# An antibody Fv against a bacterial monooxygenase surface

A protein surface that mixes greasy side chains with charged ones poses a double problem: a binder must shield the former from water without stranding the latter. The target here, a putative antibiotic biosynthesis monooxygenase from Parachlamydiaceae, presented such a mixture along a helical stretch and the adjoining loop and strand. All structures, and the effects of all mutations, were computed rather than measured.

Target sequence: MLTVIAKITARQDQVLATKEVLENLVASTLKEEGCRSYELYESIEEKNVFIFHEEWESKELLDRHLASKHIADFVERSHELLAKPVEIDLLKKV

Starting Fv: VH: QVQLKESGPGLVAPSQSLSITCTVSGFSISPAIFNWVRQPPEKGLEWLGMIRSSGSTSYNSALKSRLSITKDNSKSQVFLKMNSLQTDDTARYYCAMWALFRGLTYWGQGTLVTVSA VL: NIMMTQSPSSLAVSAGEKVTMSCKSSQSKGKEKPLDGPLAWYQQKPGQSPKLLIYWASVRHSGVPDRFTGSGSGTDFTLTINSVQTEDLAVYYCHQEHSPNTFGGGTKLEIK

Co-folded model of the target and the binder:
């Protein structure tokens, strides 16, 4: 079991567009093999900040997800949508 | 450790084709984005193209008709093919890995290709 | 296509001095794309492969000393080295990551 935390900071004028793109990622990703959970949160205090909390069966299945078309499409749009790079942590439960 | 190593022909005659293989170790290439960059002797860096995690590609518009980038995820290899070489294609050819949402974080040592009659 | 112009093409300074170098996009008027996200800086020391210094215009890559600072927005960007050290002898390249990508022509830094 592999846990992923991804923090996403939208440009101030792209918050709604970013939220919409991230919600579509949830829909696509939940259909993937190995996705045990894929939850999107918006920050209560920072309106332009979103967090994914993800659970994957293995690193290999996470890598397949990262190679998917819906992730590739998001990466291309991220330059227009985000104020800074996505911050990704790979975790294991202690 | 992530390592990239380019392997190419060294010397190529004009009008021939170039094939270079980038072999990646220490990392799965399927989620990664790879770029090809060249540097003529004593000159600057020139971006050639990239292959995204999905397999889609983009190329330097001036060179697009001569370039093909492919990969084989199972062999951890990325390939550059360039046709119709001329002497001004003499350069050190690099593969470089674009880490997700960052710049080109890992570079190979490059391989020198000399195009000479 | 986005052309990246770096200036100066070369400079020489003494160790300890502050260095500033420029990277600017030349794009068709009315078609300018902001480079705030897809702008990076690379250092290439003699005989070595390029190394990433700065990405997203201003974020230092892991292990890059604090003396390196990227700044700017839109189409105009600056790399600053606050107190140059002898090991900073290199050519510095900016790189824009809109498709197709382009590198600037480089700024060669020499230490007196």

Residues are numbered sequentially along each chain, not by an antibody convention. In the starting model, heavy-chain P31 and S53 lay near target L66, heavy-chain R52 formed a salt bridge with target E76, and heavy-chain W98 and F101 met target V75. Light-chain P38 rested on target H79, while light-chain Y55 and W56 lay against target P85. Each variant was made from the best design so far, the incumbent, and compared with it.

## The flanks and centre of the site

Heavy-chain P31->I greatly weakened predicted binding. The CDR-H1 proline had rested against target D63 and L66, whereas the variant could not be placed on the target with confidence. Isoleucine preserves nonpolar character but frees the backbone from proline's ring, a change this design may have been unable to absorb.

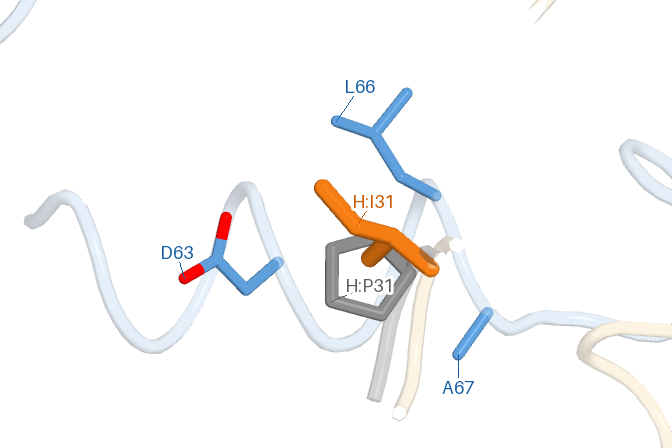
Heavy-chain P31->I beside target D63, L66 and A67, with the old side chain gray, the new one orange and target residues blue, as in all the close-ups. These views use one predicted model apiece and draw its polar contacts as dashes; a bond that most other predictions lack is treated as absent in the text.

The light-chain substitution G37->N underperformed the incumbent in prediction. The CDR-L1 glycine had only grazed target R11 and H79, and the asparagine found no lasting partner. Light-chain W56 gained contact with target H79, but heavy-chain S53 lost its hydrogen bond to the backbone of target L66. In this setting, the added amide apparently brought too little in return.

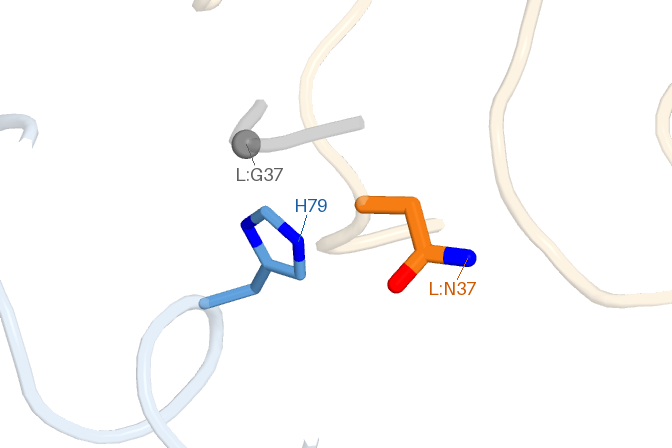
Light-chain G37->N near target H79, with the old binder laid onto the new pose.

With light-chain V59->Y, predicted binding held steady. The valine in CDR-L2 had scarcely reached target P85; the tyrosine lay against both K84 and P85, as suits an aromatic ring beside a proline and a lysine's hydrocarbon stem. Light-chain H98 also met target H79, but the heavy-chain S53 hydrogen bond was again lost, perhaps offsetting the gains. The starting design remained the incumbent.

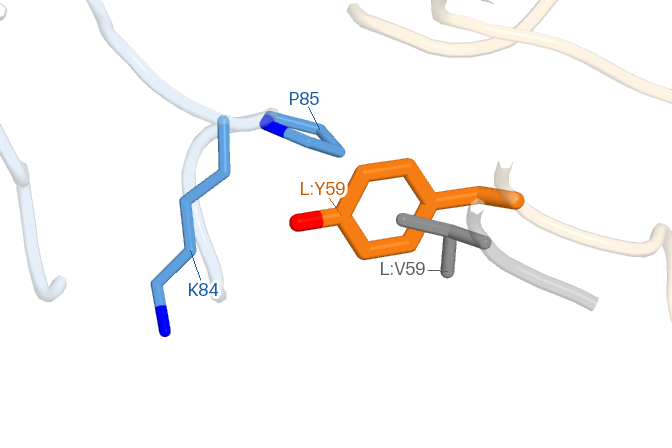
Light-chain V59->Y beside target K84 and P85.

When heavy-chain F101->M was tried, modelled binding dropped sharply. This CDR-H3 phenylalanine had nestled among target F74, V75, S78, P85, V86 and I88, and without it no reliable complex emerged. Methionine is also hydrophobic, so the loss suggested that the patch needed the breadth and rigidity of the ring.

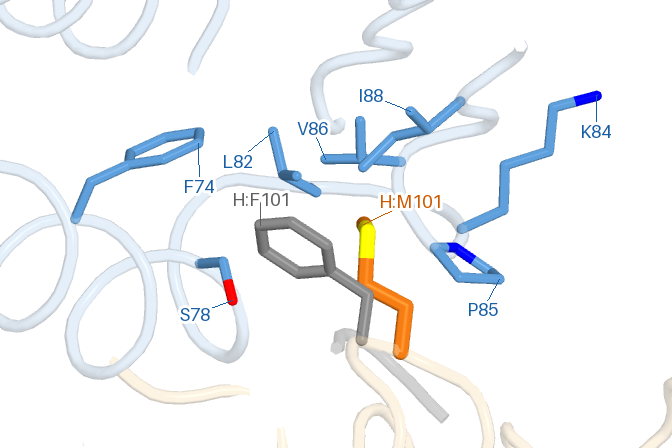
Heavy-chain F101->M laid onto the earlier pose, among target F74, S78, L82, K84, P85, V86 and I88.

## CDR-H3 and the surrounding loops

The effect of heavy-chain W98->K was to strengthen predicted binding. The tryptophan had leaned on target V75, yet the lysine made no persistent contact. The gains lay elsewhere: heavy-chain L100 reached target L66, and light-chain P34 reached target E80. Removing the bulky indole may have let neighbouring residues settle more closely. This variant became the incumbent.

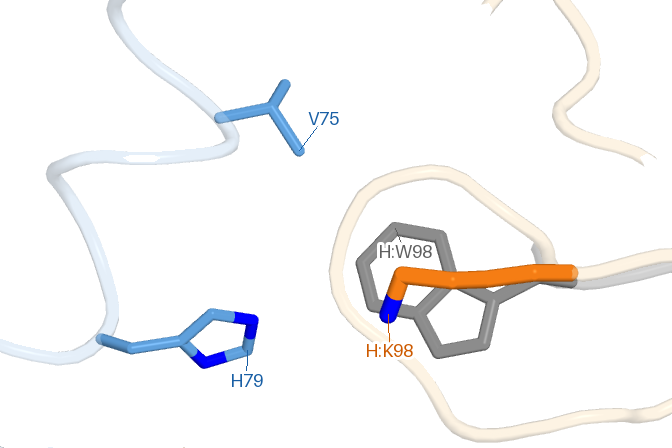
Heavy-chain W98->K near target V75 and H79.

On this new background, light-chain G37->N fell short of the incumbent in predicted binding. Glycine's faint contacts with target R11 and H79 again gave way to an unengaged asparagine. Light-chain P34 left target E80, and the salt bridge between light-chain D36 and target R11 disappeared, suggesting that the surrounding loop had been disturbed.

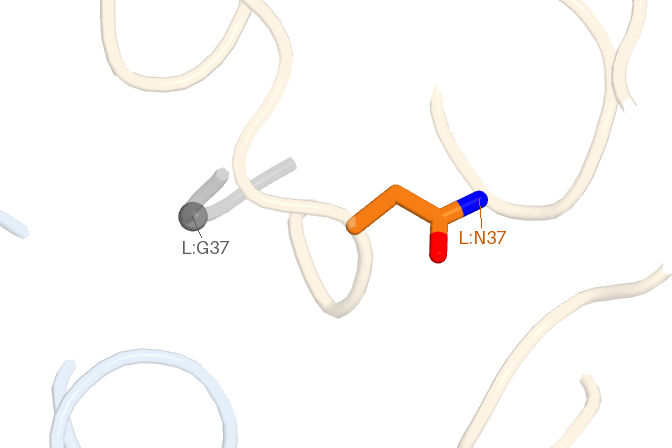
Light-chain G37->N, with the old binder laid onto the new pose and no target residue close enough to be drawn.

With heavy-chain S54->D, computed binding stayed about the same. The CDR-H2 serine had brushed target A67, K69 and A72. Aspartate sat more closely against K69 and A72 but brought its negative charge near target D73, so repulsion may have cancelled the closer fit. The mutation was set aside.

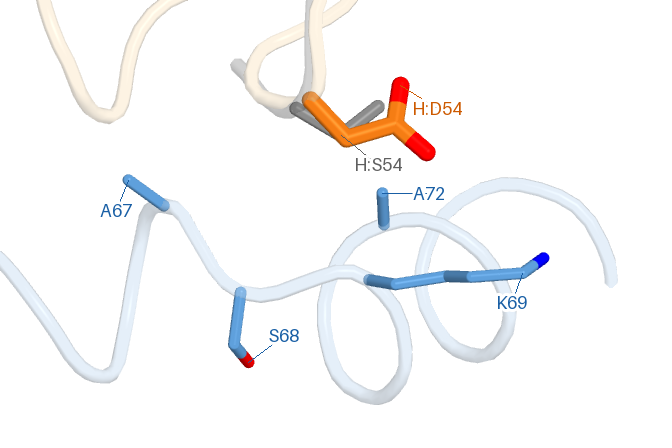
Heavy-chain S54->D beside target A67, S68, K69 and A72.

Heavy-chain P31->R and F101->Y were tried with light-chain G37->A and W56->R, and binding fell steeply in the model. No dependable pose remained. The set put charge where heavy-chain P31 had met target D63 and L66 and where light-chain W56 had covered target H79 and L82 through P85. It also added a hydroxyl at the hydrophobic patch and a methyl to the glycine. Any of these could have contributed.

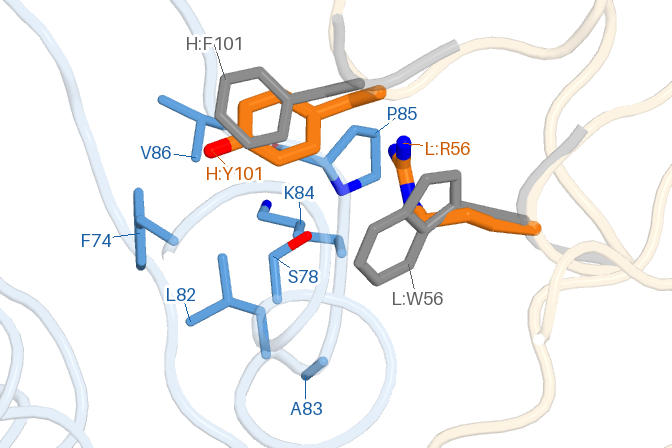
Heavy-chain F101->Y and light-chain W56->R laid onto the earlier pose, near target F74, S78 and L82 through V86.

Heavy-chain P31->I, now in the presence of heavy-chain K98, left predicted binding essentially unchanged. Isoleucine kept proline's contacts with target D63 and L66 and added A67. Meanwhile heavy-chain S53, L100 and F101 lost touch with target A67, L66 and I88, respectively. Proline was retained but was evidently dispensable here; perhaps the better-seated interface could tolerate a change that the starting design could not.

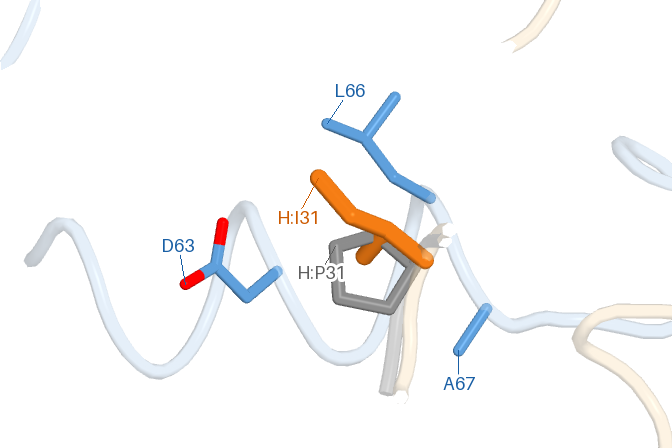
Heavy-chain P31->I against target D63, L66 and A67.

## CDR-H2 and the helical face

The combination of heavy-chain R52->A, S53->R and L100->Y with light-chain G37->S was predicted to perform far below the incumbent. It gave no trustworthy complex. The set removed the salt bridge to target E76, enlarged the residues lying against target A67 and against L66 and V75, and replaced the glycine near target R11 and H79. Lost charge pairing and crowding were both plausible causes, but could not be separated.

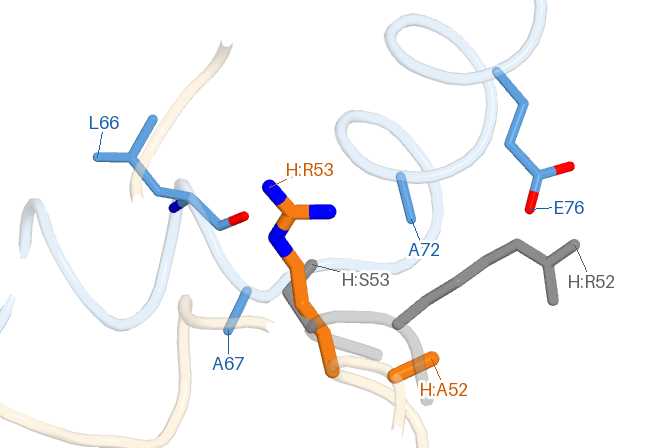
Heavy-chain S53->R and R52->A near target L66, A67, A72 and E76.

With light-chain P38->A, expected binding hardly changed. Alanine rested on target H79 as proline had. The backbone of neighbouring light-chain G37 gained a hydrogen bond to H79, while light-chain D36 lost its salt bridge with target R11. The loop seemed to have traded one polar interaction for another, and the incumbent stood.

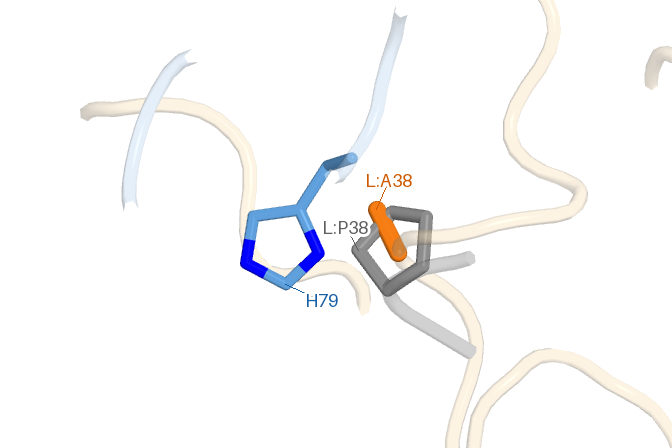
Light-chain P38->A beside target H79.

Heavy-chain S54->N was tried, and modelled binding held level. Serine's glancing contacts with target A67, K69 and A72 gave way to firmer contact with A72 alone. The neutral amide did no better than aspartate, so charge repulsion seemed insufficient to explain the earlier lack of gain.

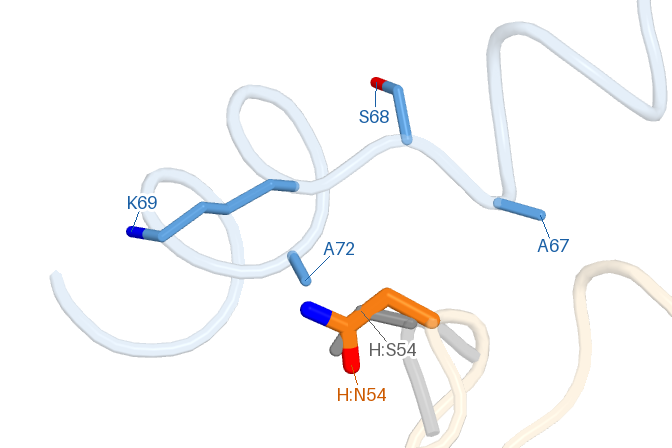
Heavy-chain S54->N beside target A67, S68, K69 and A72.

Together, heavy-chain S30->V, M50->L, S53->N and S54->Y made little difference to predicted binding. V30 skimmed target D63 and A67 as serine had, and L50 lost methionine's marginal contact with target E76. N53 kept the contact with target A67 and hydrogen-bonded to the L66 backbone. Y54 lay on target K69 and A72, and light-chain W56 gained target S78. This edge of the site appeared permissive, and none of the set was kept.

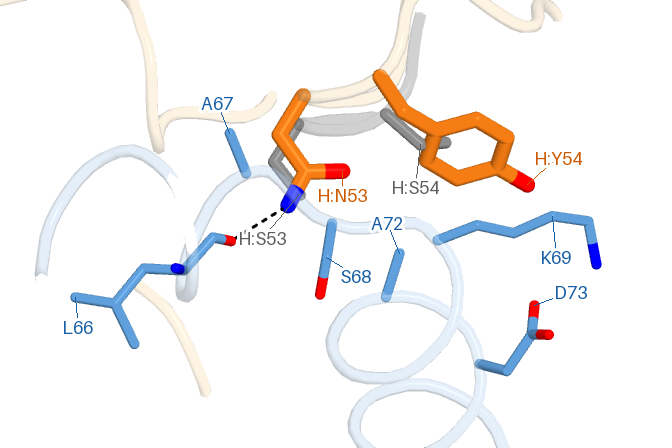
Heavy-chain S53->N and S54->Y near target L66, A67, S68, K69, A72 and D73.

Heavy-chain R52->Y underperformed the incumbent in the calculation. Arginine had lain against target E76 and formed a salt bridge with it; tyrosine offered a hydrogen bond to E76 and contact with A72. Heavy-chain F101 also lost target I88, and light-chain P34 lost target E80. A neutral donor was apparently a poor replacement for a positive charge opposite this carboxylate.

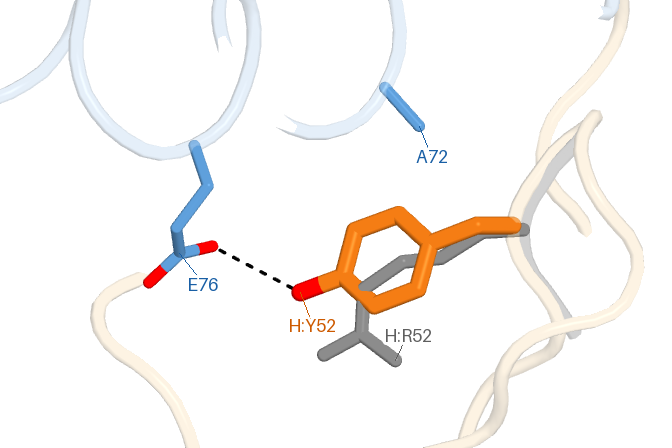
Heavy-chain R52->Y beside target A72 and E76.

With heavy-chain K98->R, predicted binding remained much as it was. Lysine had no stable partner, and arginine only just reached target V75 and H79. Their equivalence fitted the idea that a flexible, polar side chain suited this position without needing to grip the target. Lysine stayed.

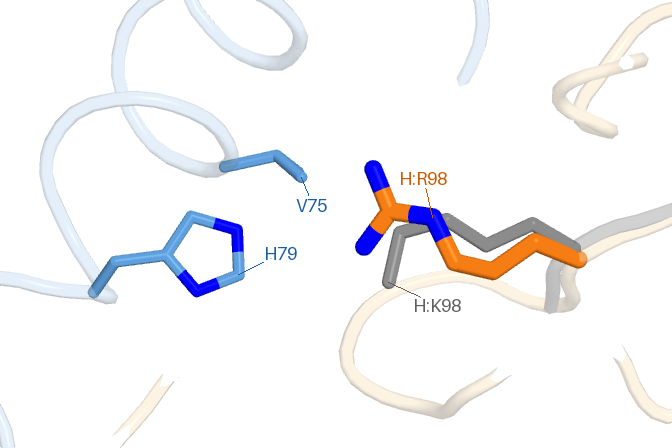
Heavy-chain K98->R near target V75 and H79.

## The light-chain loops and the rim around target H79

Heavy-chain S54->D and A99->E were tried with light-chain P38->A and V59->Y, and modelled binding rose. Heavy-chain D54 moved against target K69 and A72, still near the like charge of D73, while E99, like the alanine before it, had no regular contact. Light-chain A38 kept target H79, and Y59 pressed more closely on target P85 than valine had.

Elsewhere in the light chain, K33 formed a salt bridge with target E80, the G37 backbone hydrogen-bonded to target H79, and H98 met H79 too. Light-chain P34 lost target E80, light-chain D36 lost its bridge to target R11, and heavy-chain F101 lost target P85. Three of the mutations had been neutral alone and A99->E was never isolated, so none could claim the credit. All four passed into the new incumbent.

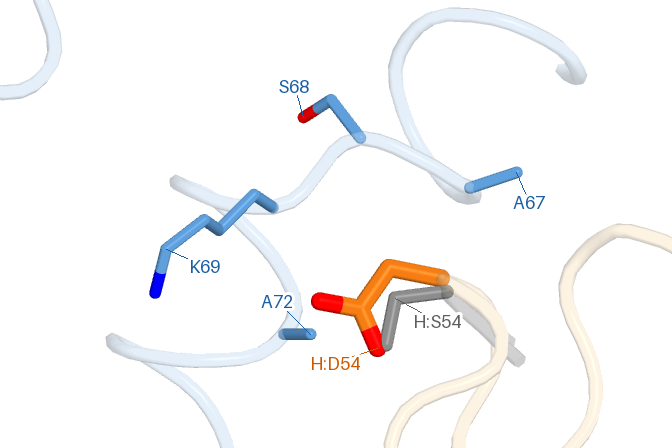
Heavy-chain S54->D near target A67, S68, K69 and A72.

Heavy-chain S30->R and F101->L, combined with light-chain G37->R and Y59->K, severely weakened predicted binding. The variant had no credible placement. It gave up the phenyl ring at the hydrophobic patch and the tyrosine on target P85, and put arginines at the glycine bonded to target H79 and the serine near target D63 and A67. Losing the ring was a reasonable suspect, given the methionine result, but was not tested separately.

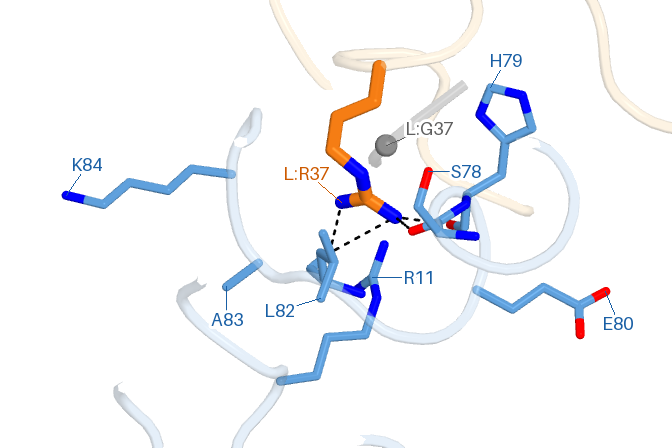
Light-chain G37->R near target R11, S78, H79, E80, L82, A83 and K84.

Light-chain G37->N, made on this incumbent, outperformed it in prediction and was kept. Glycine had offered a backbone hydrogen bond to target H79; asparagine, whose amide can both donate and accept, bonded to target R11, H79 and the backbone of L82. Light-chain W56 gained target S78 and H79, while light-chain K33 lost its bridge to target E80 and light-chain H98 left H79 and E80.

The same mutation had twice been unfavourable when it found no partner. Replacing the adjacent proline with alanine may have let the loop present the amide, although the other three mutations introduced with it could also have mattered.

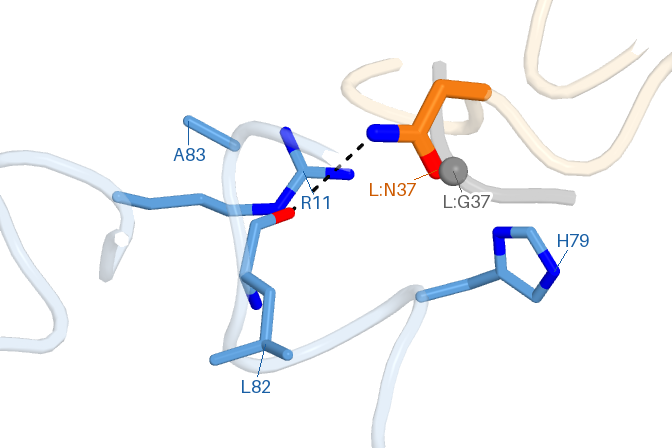
Light-chain G37->N beside target R11, H79, L82 and A83.

## What the target asked of a binder

This last variant was the best overall, with a confidently modelled interface and predicted binding far above that of the start. It carried heavy-chain S54->D, W98->K and A99->E, and light-chain G37->N, P38->A and V59->Y.

Final Fv: VH: QVQLKESGPGLVAPSQSLSITCTVSGFSISPAIFNWVRQPPEKGLEWLGMIRSDGSTSYNSALKSRLSITKDNSKSQVFLKMNSLQTDDTARYYCAMKELFRGLTYWGQGTLVTVSA VL: NIMMTQSPSSLAVSAGEKVTMSCKSSQSKGKEKPLDNALAWYQQKPGQSPKLLIYWASYRHSGVPDRFTGSGSGTDFTLTINSVQTEDLAVYYCHQEHSPNTFGGGTKLEIK

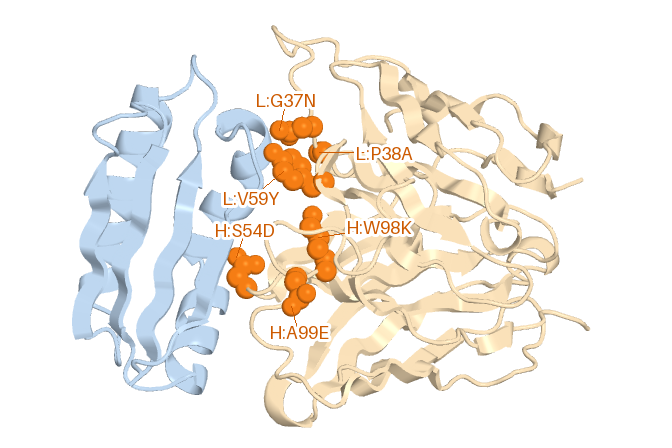
The whole final complex, with the target pale blue, the binder pale orange and side chains that differ from the start as orange spheres.

The predictions favored a phenyl ring at heavy-chain 101, set among target F74, V75, S78, P85, V86 and I88, and a positive charge at heavy-chain 52 opposite target E76. In the final model, heavy-chain P31 and L100 covered target L66, heavy-chain S53 and R102 hydrogen-bonded to the backbones of target L66 and V86, and light-chain Y55, W56 and Y59 formed an aromatic wall around target P85. Most of these supporting residues were not tested alone.

At the rim, the predictions favored asparagine at light-chain 37, but only in a background, including light-chain A38, where it reached target R11, H79 and L82. Heavy-chain 98 was best served by lysine or arginine, while heavy-chain 54 accepted varied side chains. The predictions argued against giving up the ring of heavy-chain F101 or the charge of heavy-chain R52, against tryptophan at heavy-chain 98, and against adding a polar group to CDR-L1 where it could not reach a partner.